Side-chain swaps in a minibinder against 1,4-dihydroxy-6-naphthoate synthase

The starting design is a three-helix, 63-residue minibinder that rests mainly through its first and third helices on the target, bacterial 1,4-dihydroxy-6-naphthoate synthase.

Target sequence: MTSDTITLAYSVDSDDLFMFYALLEGKIPTDGLTFQHLRHDTEKLNELAVHQQVDITAVSIHAYADLTEDYLLLPHGGSIGVKYGPLVLANQPGTIEDLQGKKISIPGIKTTAYLIFKLVCPEFEPVIIPITPFEQTFTALKTGKVDAAVVIHEGNLTYAERGFAKILDLGVWWWEKTRYPLPLGGNVIRRGLGAEKIKKVSQLLRKSIQYALDHRNEVIDYLLARETRSDKLLHNRKLLDQYLSMYANRDTLEYPEAARQGIKELFRRGYDTGIISHPVTIEFAP

Starting design: MSELSMFAMLPKFQTPEGSKKFQALLKKFNVSKQDKWTDEQWDEFAEALAELLDSLPDEEPQF

Modelled complex:
């Protein structure tokens, strides 16, 4: 008889490794459960969830709308934005009204960035341009293949230097409209594990995050010791510490009530506008 | 995922003053060419970014 092995998927990012360090390095008791750790980028993680190839995985919140039959949303390890989010860029200053009917690049139809932008500007011609390499998006703007672009990550960094104008910050828009945090990502757990195992696993994930918060310097030392010069900024202890304080904190331990309401509101607006084809009933794991 | 893009999302950089100073730092170091930076250039930028984060006051006026 093999032990119960649970597949746990998350990104290679330092905040994810911080959260799951205690499970990975055996710092907390697991009540007989064994975890197989899988590390992938977000697009692959969403794909694993769609095909039910993993017991637990991080996903974008928009992708969860189509996963509710097979997965519960964990209250632990989620990501939220307060007054910040994806940007809408163009070659010239302007308004969202100027973008109606235009060709606009998006990072993908299952991304939260797309969902929010569609709420802001319902009528446009989407052009899917992957997040990486970001040069594809900037080239599309420069050459006029698109009139605007919804960008995240590296696009947020360099748009002004490249001469582009920020039309809107979608996180600011969301905050002004709803007063809820913008729900960016979450973790999901497969219903097929059964209620008792789901409850145990949910509590273990919470304990893993709590351990990291309680033993912050131990985990930072661990993260720094694995430095390989592929970490351009986060091998700097001060920057790593500040990064973790934002991306792995009390709100990461458990979704605050405002964030839970933000998820409900996002799905309600998505359904009301036709972006999400069905009503979404969110079920949180205990 | 780019480490630097995660810092762009920090609340300190979402205020008008913080945003302006962050963009000025990115321009000063020519971040659009970061894929060609040496390790020393990355370390210099990391120190400057850390100093900027420490220097951003909560609510005091700038001159």
């Amino acid at each position: 008889m093999t032990s119960d092995t649970i597949t746990l998927a998350y990104s290679v990012d330092s905040d994810d490794l911080f959260m799951f360090y205690a499970l990975l390095e055996g710092k907390i008791p697991t009540d007989g459960l064994t975890f197989q750790h899988l590390r992938h980028d977000t697009e692959k993680l969403n794909e694993l969830a769609v095909h039910q190839q993993v017991d637990i995985t991080a996903v974008s919140i928009h992708a969860y709308a189509d996963l509710t039959e097979d997965y519960l949303l964990l209250p632990h390890g989620g990501s939220i934005g307060v007054k910040y989010g994806p940007l809408v860029l163009a070659n010239q200053p302007g308004t969202i009204e100027d973008l109606q009917g235009k060709k606009i690049s998006i990072p993908g139809i299952k991304t939260t960035a797309y969902l929010i932008f569609k709420l802001v500007c319902p009528e446009f011609e989407p052009v899917i341009i992957p997040i990486t390499p970001f040069e594809q998006t900037f080239t599309a703007l420069k050459t006029g293949k698109v009139d605007a672009a919804v960008v995240i990550h590296e696009g947020n960094l360099t748009y002004a230097e490249r001469g582009f104008a920020k039309i809107l910050d979608l996180g600011v828009w969301w905050w002004e409209k709803t007063r809820y945090p913008l729900p960016l990502g979450g973790n999901v757990i497969r219903r097929g594990l059964g209620a008792e195992k789901i409850k145990k696993v949910s509590q273990l994930l919470r304990k893993s995050i709590q351990y990291a918060l309680d033993h912050r310097n131990e985990v930072i030392d661990y993260l720094l010791a694995r430095e390989t010069r592929s970490d351009k900024l986060l091998h700097n202890r001060k920057l790593l510490d500040q990064y973790l304080s934002m991306y792995a904190n009390r709100d990461t331990l458990e979704y605050p009530e405002a964030a839970r309401q933000g998820i409900k509101e996002l799905f309600r607006r998505g359904y009301d506008t036709g972006i999400i084809s069905h009503p979404v009933t969110i079920e949180f794991a205990p | 995922m780019s480490e630097l893009s995660m810092f762009a999302m920090l609340p300190k950089f979402q205020t008008p003053e913080g945003s302006k100073k962050f963009q000025a730092l990115l321009k000063k170091f020519n971040v659009s060419k970061q894929d060609k930076w040496t390790d020393e250039q990355w370390d210099e930028f990391a120190e400057a970014l850390a100093e900027l984060l420490d220097s951003l006051p909560d609510e005091e006026p700038q001159f």

The binder's Leu4, Met6, Phe7, Phe45 and Leu49 cover a largely nonpolar target surface that includes Leu157, Leu233, Leu239 and Tyr243. Acidic side chains on the binder's third helix pair with target Arg229 and Lys238. All structures and binding changes here are computational predictions, not observations. Each step makes one or more swaps in the parent, the best binder design so far.

Q: Asp39, in the third helix, forms a salt bridge and a backbone hydrogen bond with target Arg229. What does asparagine in its place do?

A: The prediction is about level, so the parent stays. Asn39 rests against the arginine without either bond, which suggests that this charge pair is dispensable.

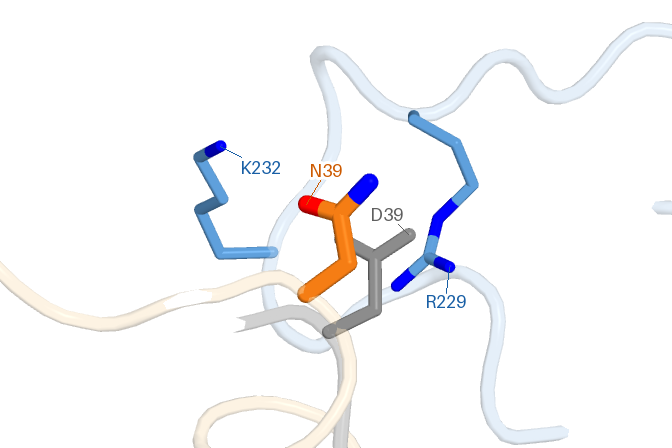
Asparagine (orange) in place of Asp39 (gray), with target Arg229 and Lys232 (blue). Dashes in these pictures mark polar contacts in a single prediction; the text goes by what most predictions agree on, which may be fewer bonds.

Q: Glu3, in the first helix, hydrogen-bonds to the target backbone from Lys232 to Leu234 but lies near the like-charged Asp231. How does asparagine in place of Glu3 fare?

A: It comes out roughly even and is not kept. Asn3 gives up the backbone bonds and hydrogen-bonds to target Asp231, so relief from repulsion may offset the loss.

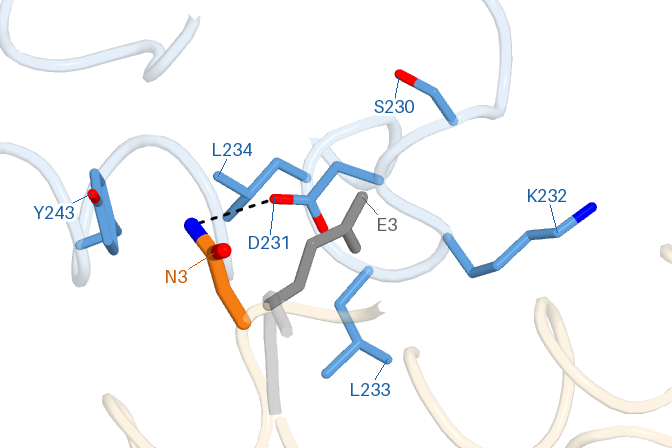
Asparagine in place of Glu3, with target Asp231, Leu234 and Tyr243.

Q: Met1 touches target His153, Pro11 target Met246, and Trp42 target Lys232 and Leu233, while Ala46 only grazes the surface. What follows from serine in place of Met1, isoleucine in place of Pro11, tyrosine in place of Trp42 and leucine in place of Ala46?

A: The predicted effect is strongly negative. The binder shifts, with Leu46 pressing on target Leu233, Asn236 and Leu239, and Tyr42 retaining only target Lys232. Crowding at position 46 is plausible, but these swaps cannot be judged separately.

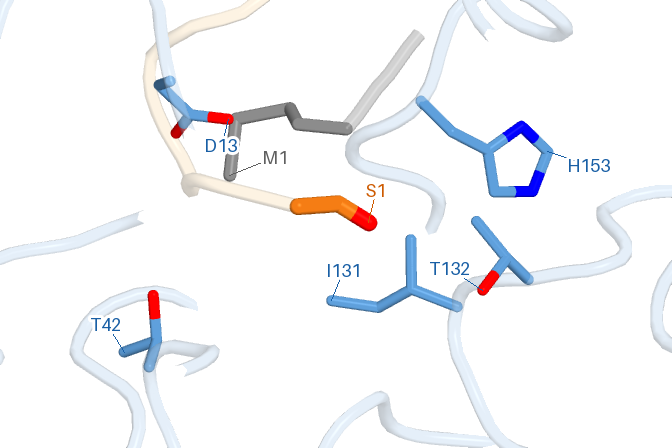
Serine in place of Met1, with target Asp13 and His153.

Q: Leu10, Leu26 and Phe45 lie against target Met246, Leu157 and Leu233 respectively, and Gln34 brushes target Glu154. What about methionine in place of Leu10, valine in place of Leu26, tyrosine in place of Gln34 and tryptophan in place of Phe45?

A: The prediction hardly moves, and the parent stands. Met10 adds target Gln242, Val26 moves to target Thr158 and Glu161, and Trp45 keeps the same partner. Glu3 loses its bonds to the target backbone, so gains and losses may cancel.

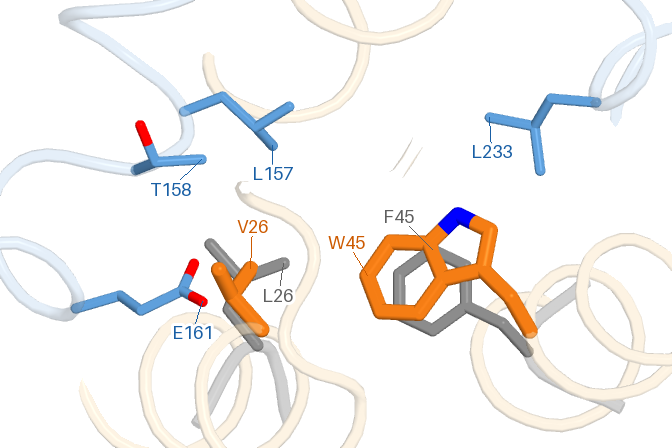
Valine in place of Leu26 and tryptophan in place of Phe45, with target Leu157, Thr158, Glu161 and Leu233.

Q: Gln14, in a binder loop, leans on target Tyr84. Does tyrosine in its place matter?

A: The predicted effect is neutral, and glutamine stays. Tyr14 meets the same target ring and finds no further partner.

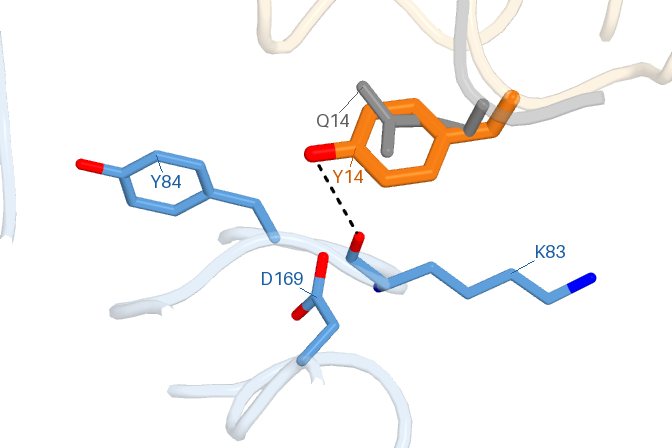
Tyrosine in place of Gln14, with target Lys83, Tyr84 and Asp169.

Q: The loop residue Asn30 just reaches target Glu161. What happens with lysine in place of Asn30?

A: The design about ties with the parent and is set aside. Despite its complementary charge, Lys30 forms no salt bridge with the glutamate.

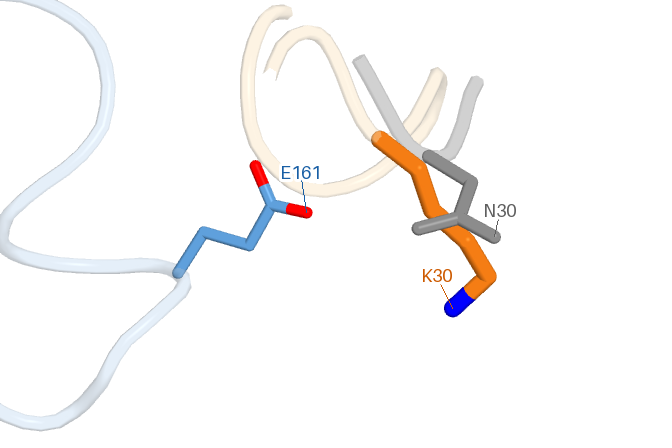
Lysine in place of Asn30, with target Glu161.

Q: Trp42, in the third helix, covers target Lys232 and Leu233. How does phenylalanine in its place compare?

A: It is level in the prediction, leaving the parent unchanged. The smaller ring covers the same residues, so the full bulk of tryptophan seems unnecessary.

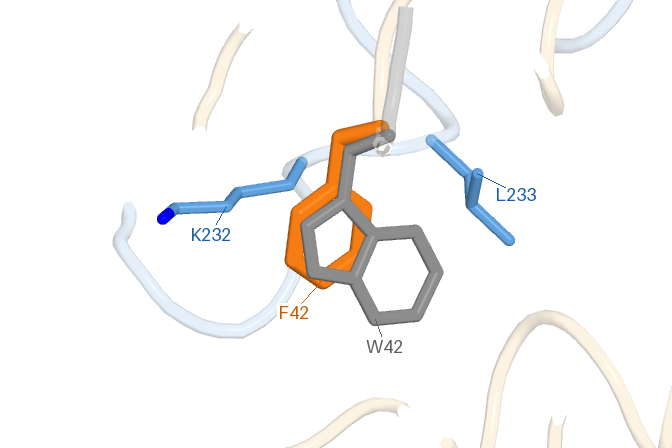
Phenylalanine in place of Trp42, with target Lys232 and Leu233.

Q: Phe7 nestles among target Leu233, Leu234, Leu239 and Tyr243, Met1 touches target His153, and Ala8 and Ala46 make only glancing contact. What comes of aspartate in place of Met1, tryptophan in place of Phe7, methionine in place of Ala8 and phenylalanine in place of Ala46?

A: This design comes out far behind in the prediction and cannot be placed reliably on the target. The larger side chains may overfill the interface, though no single swap can be blamed.

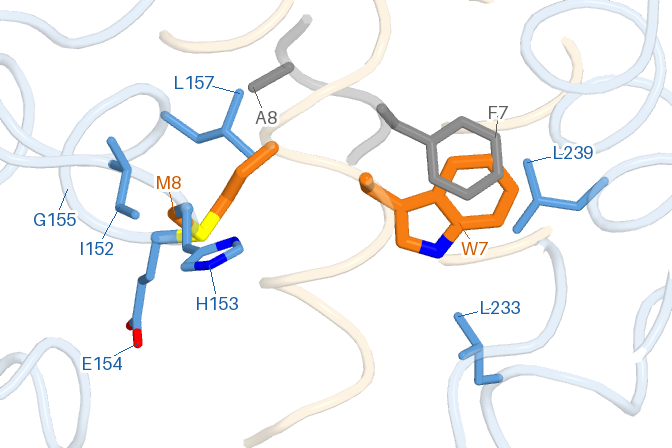
Tryptophan in place of Phe7 and methionine in place of Ala8, with target His153, Leu157, Leu233 and Leu239.

Q: Ala46, in the third helix, lightly touches target Leu233, Asn236 and Leu239. What does tyrosine in place of Ala46 do alone?

A: The predicted effect is negative. Tyr46 presses against those residues and hydrogen-bonds to the backbone of target Leu233, but Trp42 loses its contact with that leucine and Glu3 its bond to it. The ring probably gains its contacts at its neighbors' expense.

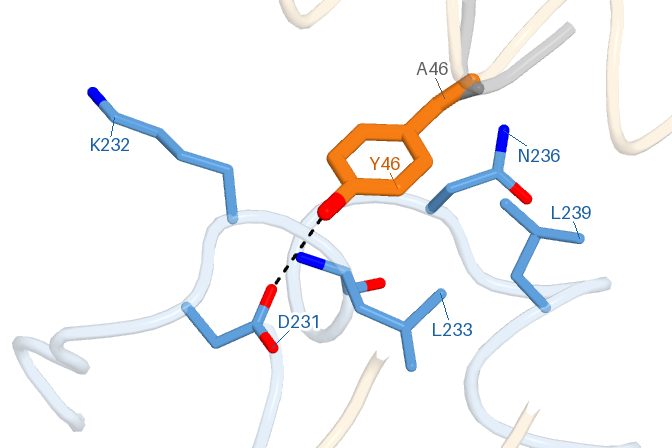
Tyrosine in place of Ala46, with target Leu233, Asn236 and Leu239.

Q: Gln34, in the loop before the third helix, skims target Glu154. How does alanine in its place fare?

A: It comes out ahead in the prediction and becomes the parent. Ala34 has no lasting target contact, while Met1 now meets target Glu154 and Ser2 target His153. Trimming the loop residue may let the binder settle differently, but the local contacts do not explain the gain.

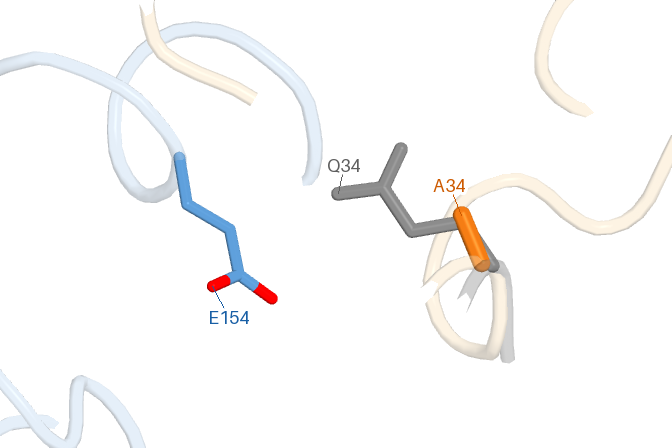
Alanine in place of Gln34, with target Glu154.

Q: Ala46 still sits at the edge of contact with target Leu233, Asn236 and Leu239. What about valine in its place?

A: Valine comes out behind in the prediction. It fits against target Asn236 and Leu239, while Asp39 loses its backbone bond to target Arg229. As tyrosine also falls behind, even modest extra bulk appears to disturb the seating here.

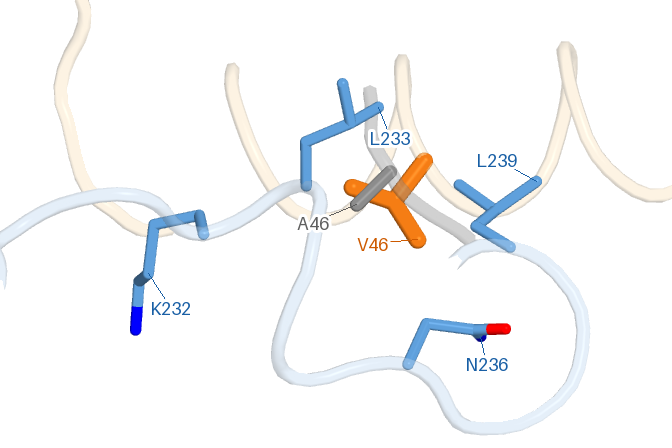
Valine in place of Ala46, with target Leu233, Asn236 and Leu239.

Q: Leu10, just past the first helix, rests on target Gln242 and Met246 in this parent. What is the effect of histidine in its place?

A: The predicted effect is positive, and the swap is carried forward. His10 stays against target Met246 and hydrogen-bonds to target Gln242. A ring that can both pack and bond probably suits this partly polar spot better than leucine or methionine.

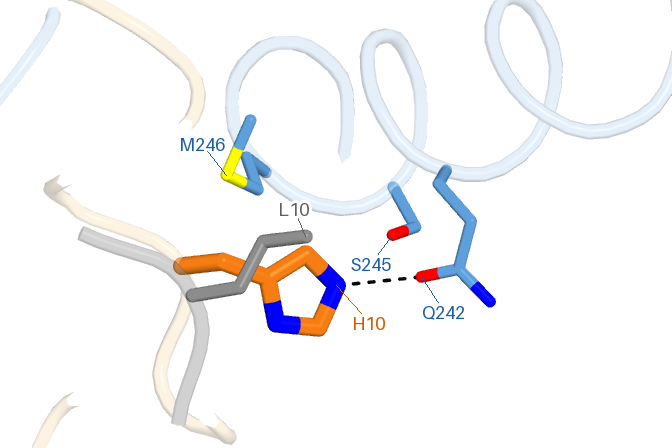
Histidine in place of Leu10, with target Gln242, Ser245 and Met246.

Q: Met9 contacts target Tyr84 and Tyr247, Asp54 pairs with target Lys238, and Glu59 and Glu60 in the tail have no steady partner. What results from tyrosine in place of Met9, glutamate in place of Asp54, glutamine in place of Glu59 and proline in place of Glu60?

A: The set comes out ahead in the prediction and forms the new parent. Tyr9 lies against target Tyr84, Glu54 keeps the salt bridge, and Gln62 reaches target Val82. Aromatic packing or a stiffer, less acidic tail could be responsible, but the step does not separate them.

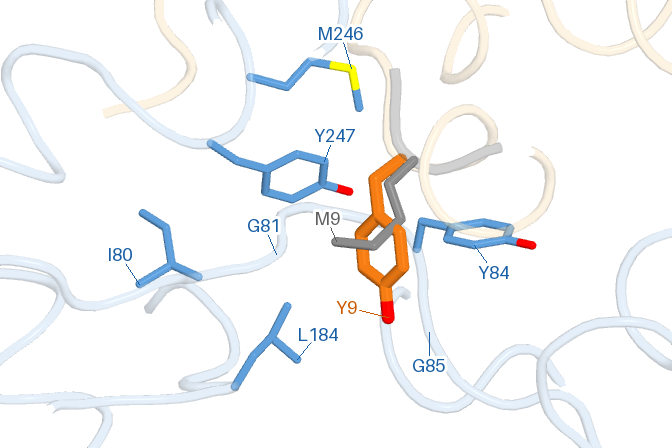
Tyrosine in place of Met9, with target Tyr84, Met246 and Tyr247.

Q: Leu49, in the third helix, sits against target Leu239. What does lysine in its place do?

A: The predicted effect is large and negative, and no dependable bound arrangement emerges. The likely cause is the cost of burying a charge against a nonpolar side chain.

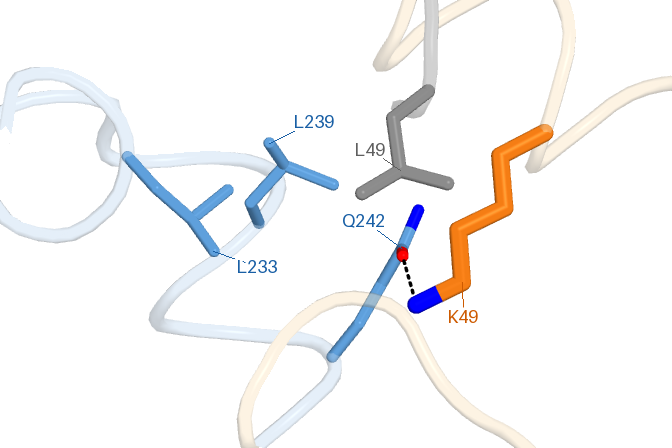
Lysine in place of Leu49, with target Leu233, Leu239 and Gln242.

Q: The loop residue Ser32 touches target Thr158 and hydrogen-bonds to target Glu161. How does tyrosine in place of Ser32 compare?

A: The prediction is essentially unchanged, so serine remains. Tyr32 touches both residues without the hydrogen bond, which seems to matter little.

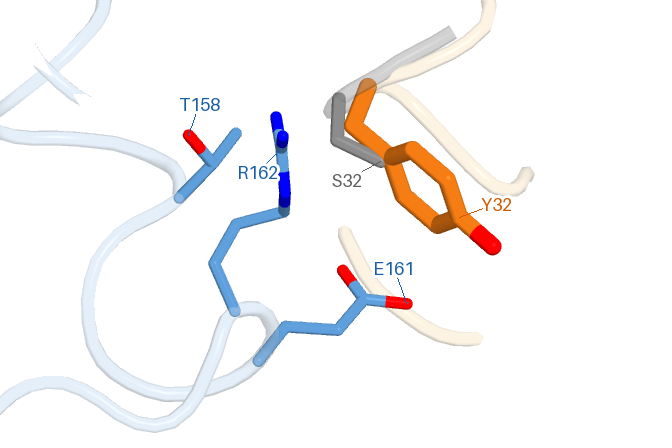
Tyrosine in place of Ser32, with target Thr158, Glu161 and Arg162.

Q: What about alanine in place of Ser32, removing the hydroxyl beside target Thr158 and Glu161?

A: Again the predicted effect is neutral, and the parent is retained. Ala32 scarcely reaches the target, suggesting that neither bonding nor packing here contributes much.

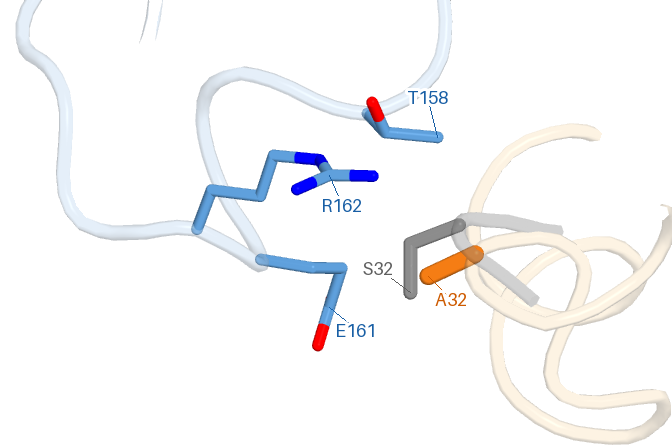
Alanine in place of Ser32, with target Thr158, Glu161 and Arg162.

Q: Glu3 bonds to the backbone of target Leu233, His10 and Leu53 both meet target Gln242, and Leu49 touches target Leu239. What follows from aspartate in place of Glu3, glycine in place of His10, phenylalanine in place of Leu49 and glutamate in place of Leu53?

A: The design comes out behind in the prediction. Asp3 hydrogen-bonds to target Ser14 and Tyr243, and Glu53 to target Gln242, but Gly10 makes little contact, and Leu4 and Phe7 leave target Leu233. Lost packing may outweigh the new bonds, although each swap's share is unknown.

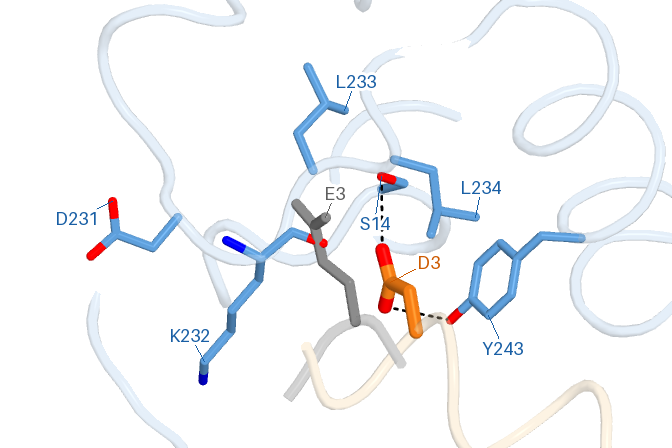
Aspartate in place of Glu3, with target Ser14, Asp231, Leu234 and Tyr243.

The best design overall carries Tyr9, His10, Ala34, Glu54, Gln59 and Pro60, and it comes out far ahead of the start in the prediction.

Final design: MSELSMFAYHPKFQTPEGSKKFQALLKKFNVSKADKWTDEQWDEFAEALAELLESLPDQPPQF

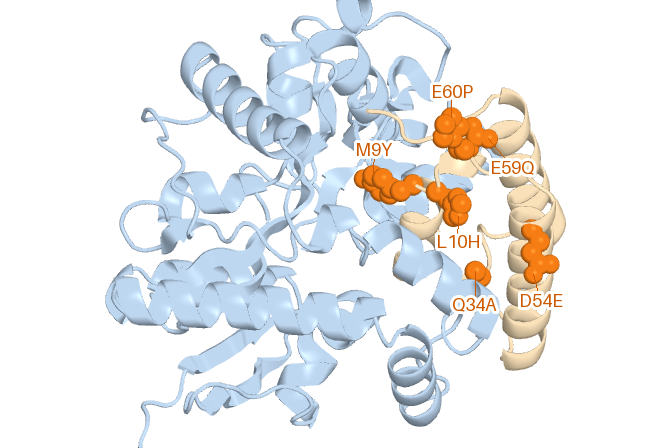
The final complex, with the target pale blue, the binder pale orange and side chains that differ from the start as orange spheres.

The predictions favor a nonpolar center, with binder Leu4, Met6, Phe7, Phe45 and Leu49 covering target Leu157, Leu233, Leu239 and Tyr243. Either tryptophan or phenylalanine serves at binder position 42, while alanine is favored at 34 and 46. Position 10 does best with histidine, which both packs and hydrogen-bonds. Tyr9, Glu54 and the altered tail are favored as a group, and in the final model binder Phe63 lies among target Ile80, Val82, Trp175, Pro181 and Pro256.

The predictions argue against added bulk at binder position 46 and against lysine at 49, and they are largely indifferent to the single swaps at 3, 14, 30, 32 and 39. An added contact appears to be worth little if it unsettles the packing around it.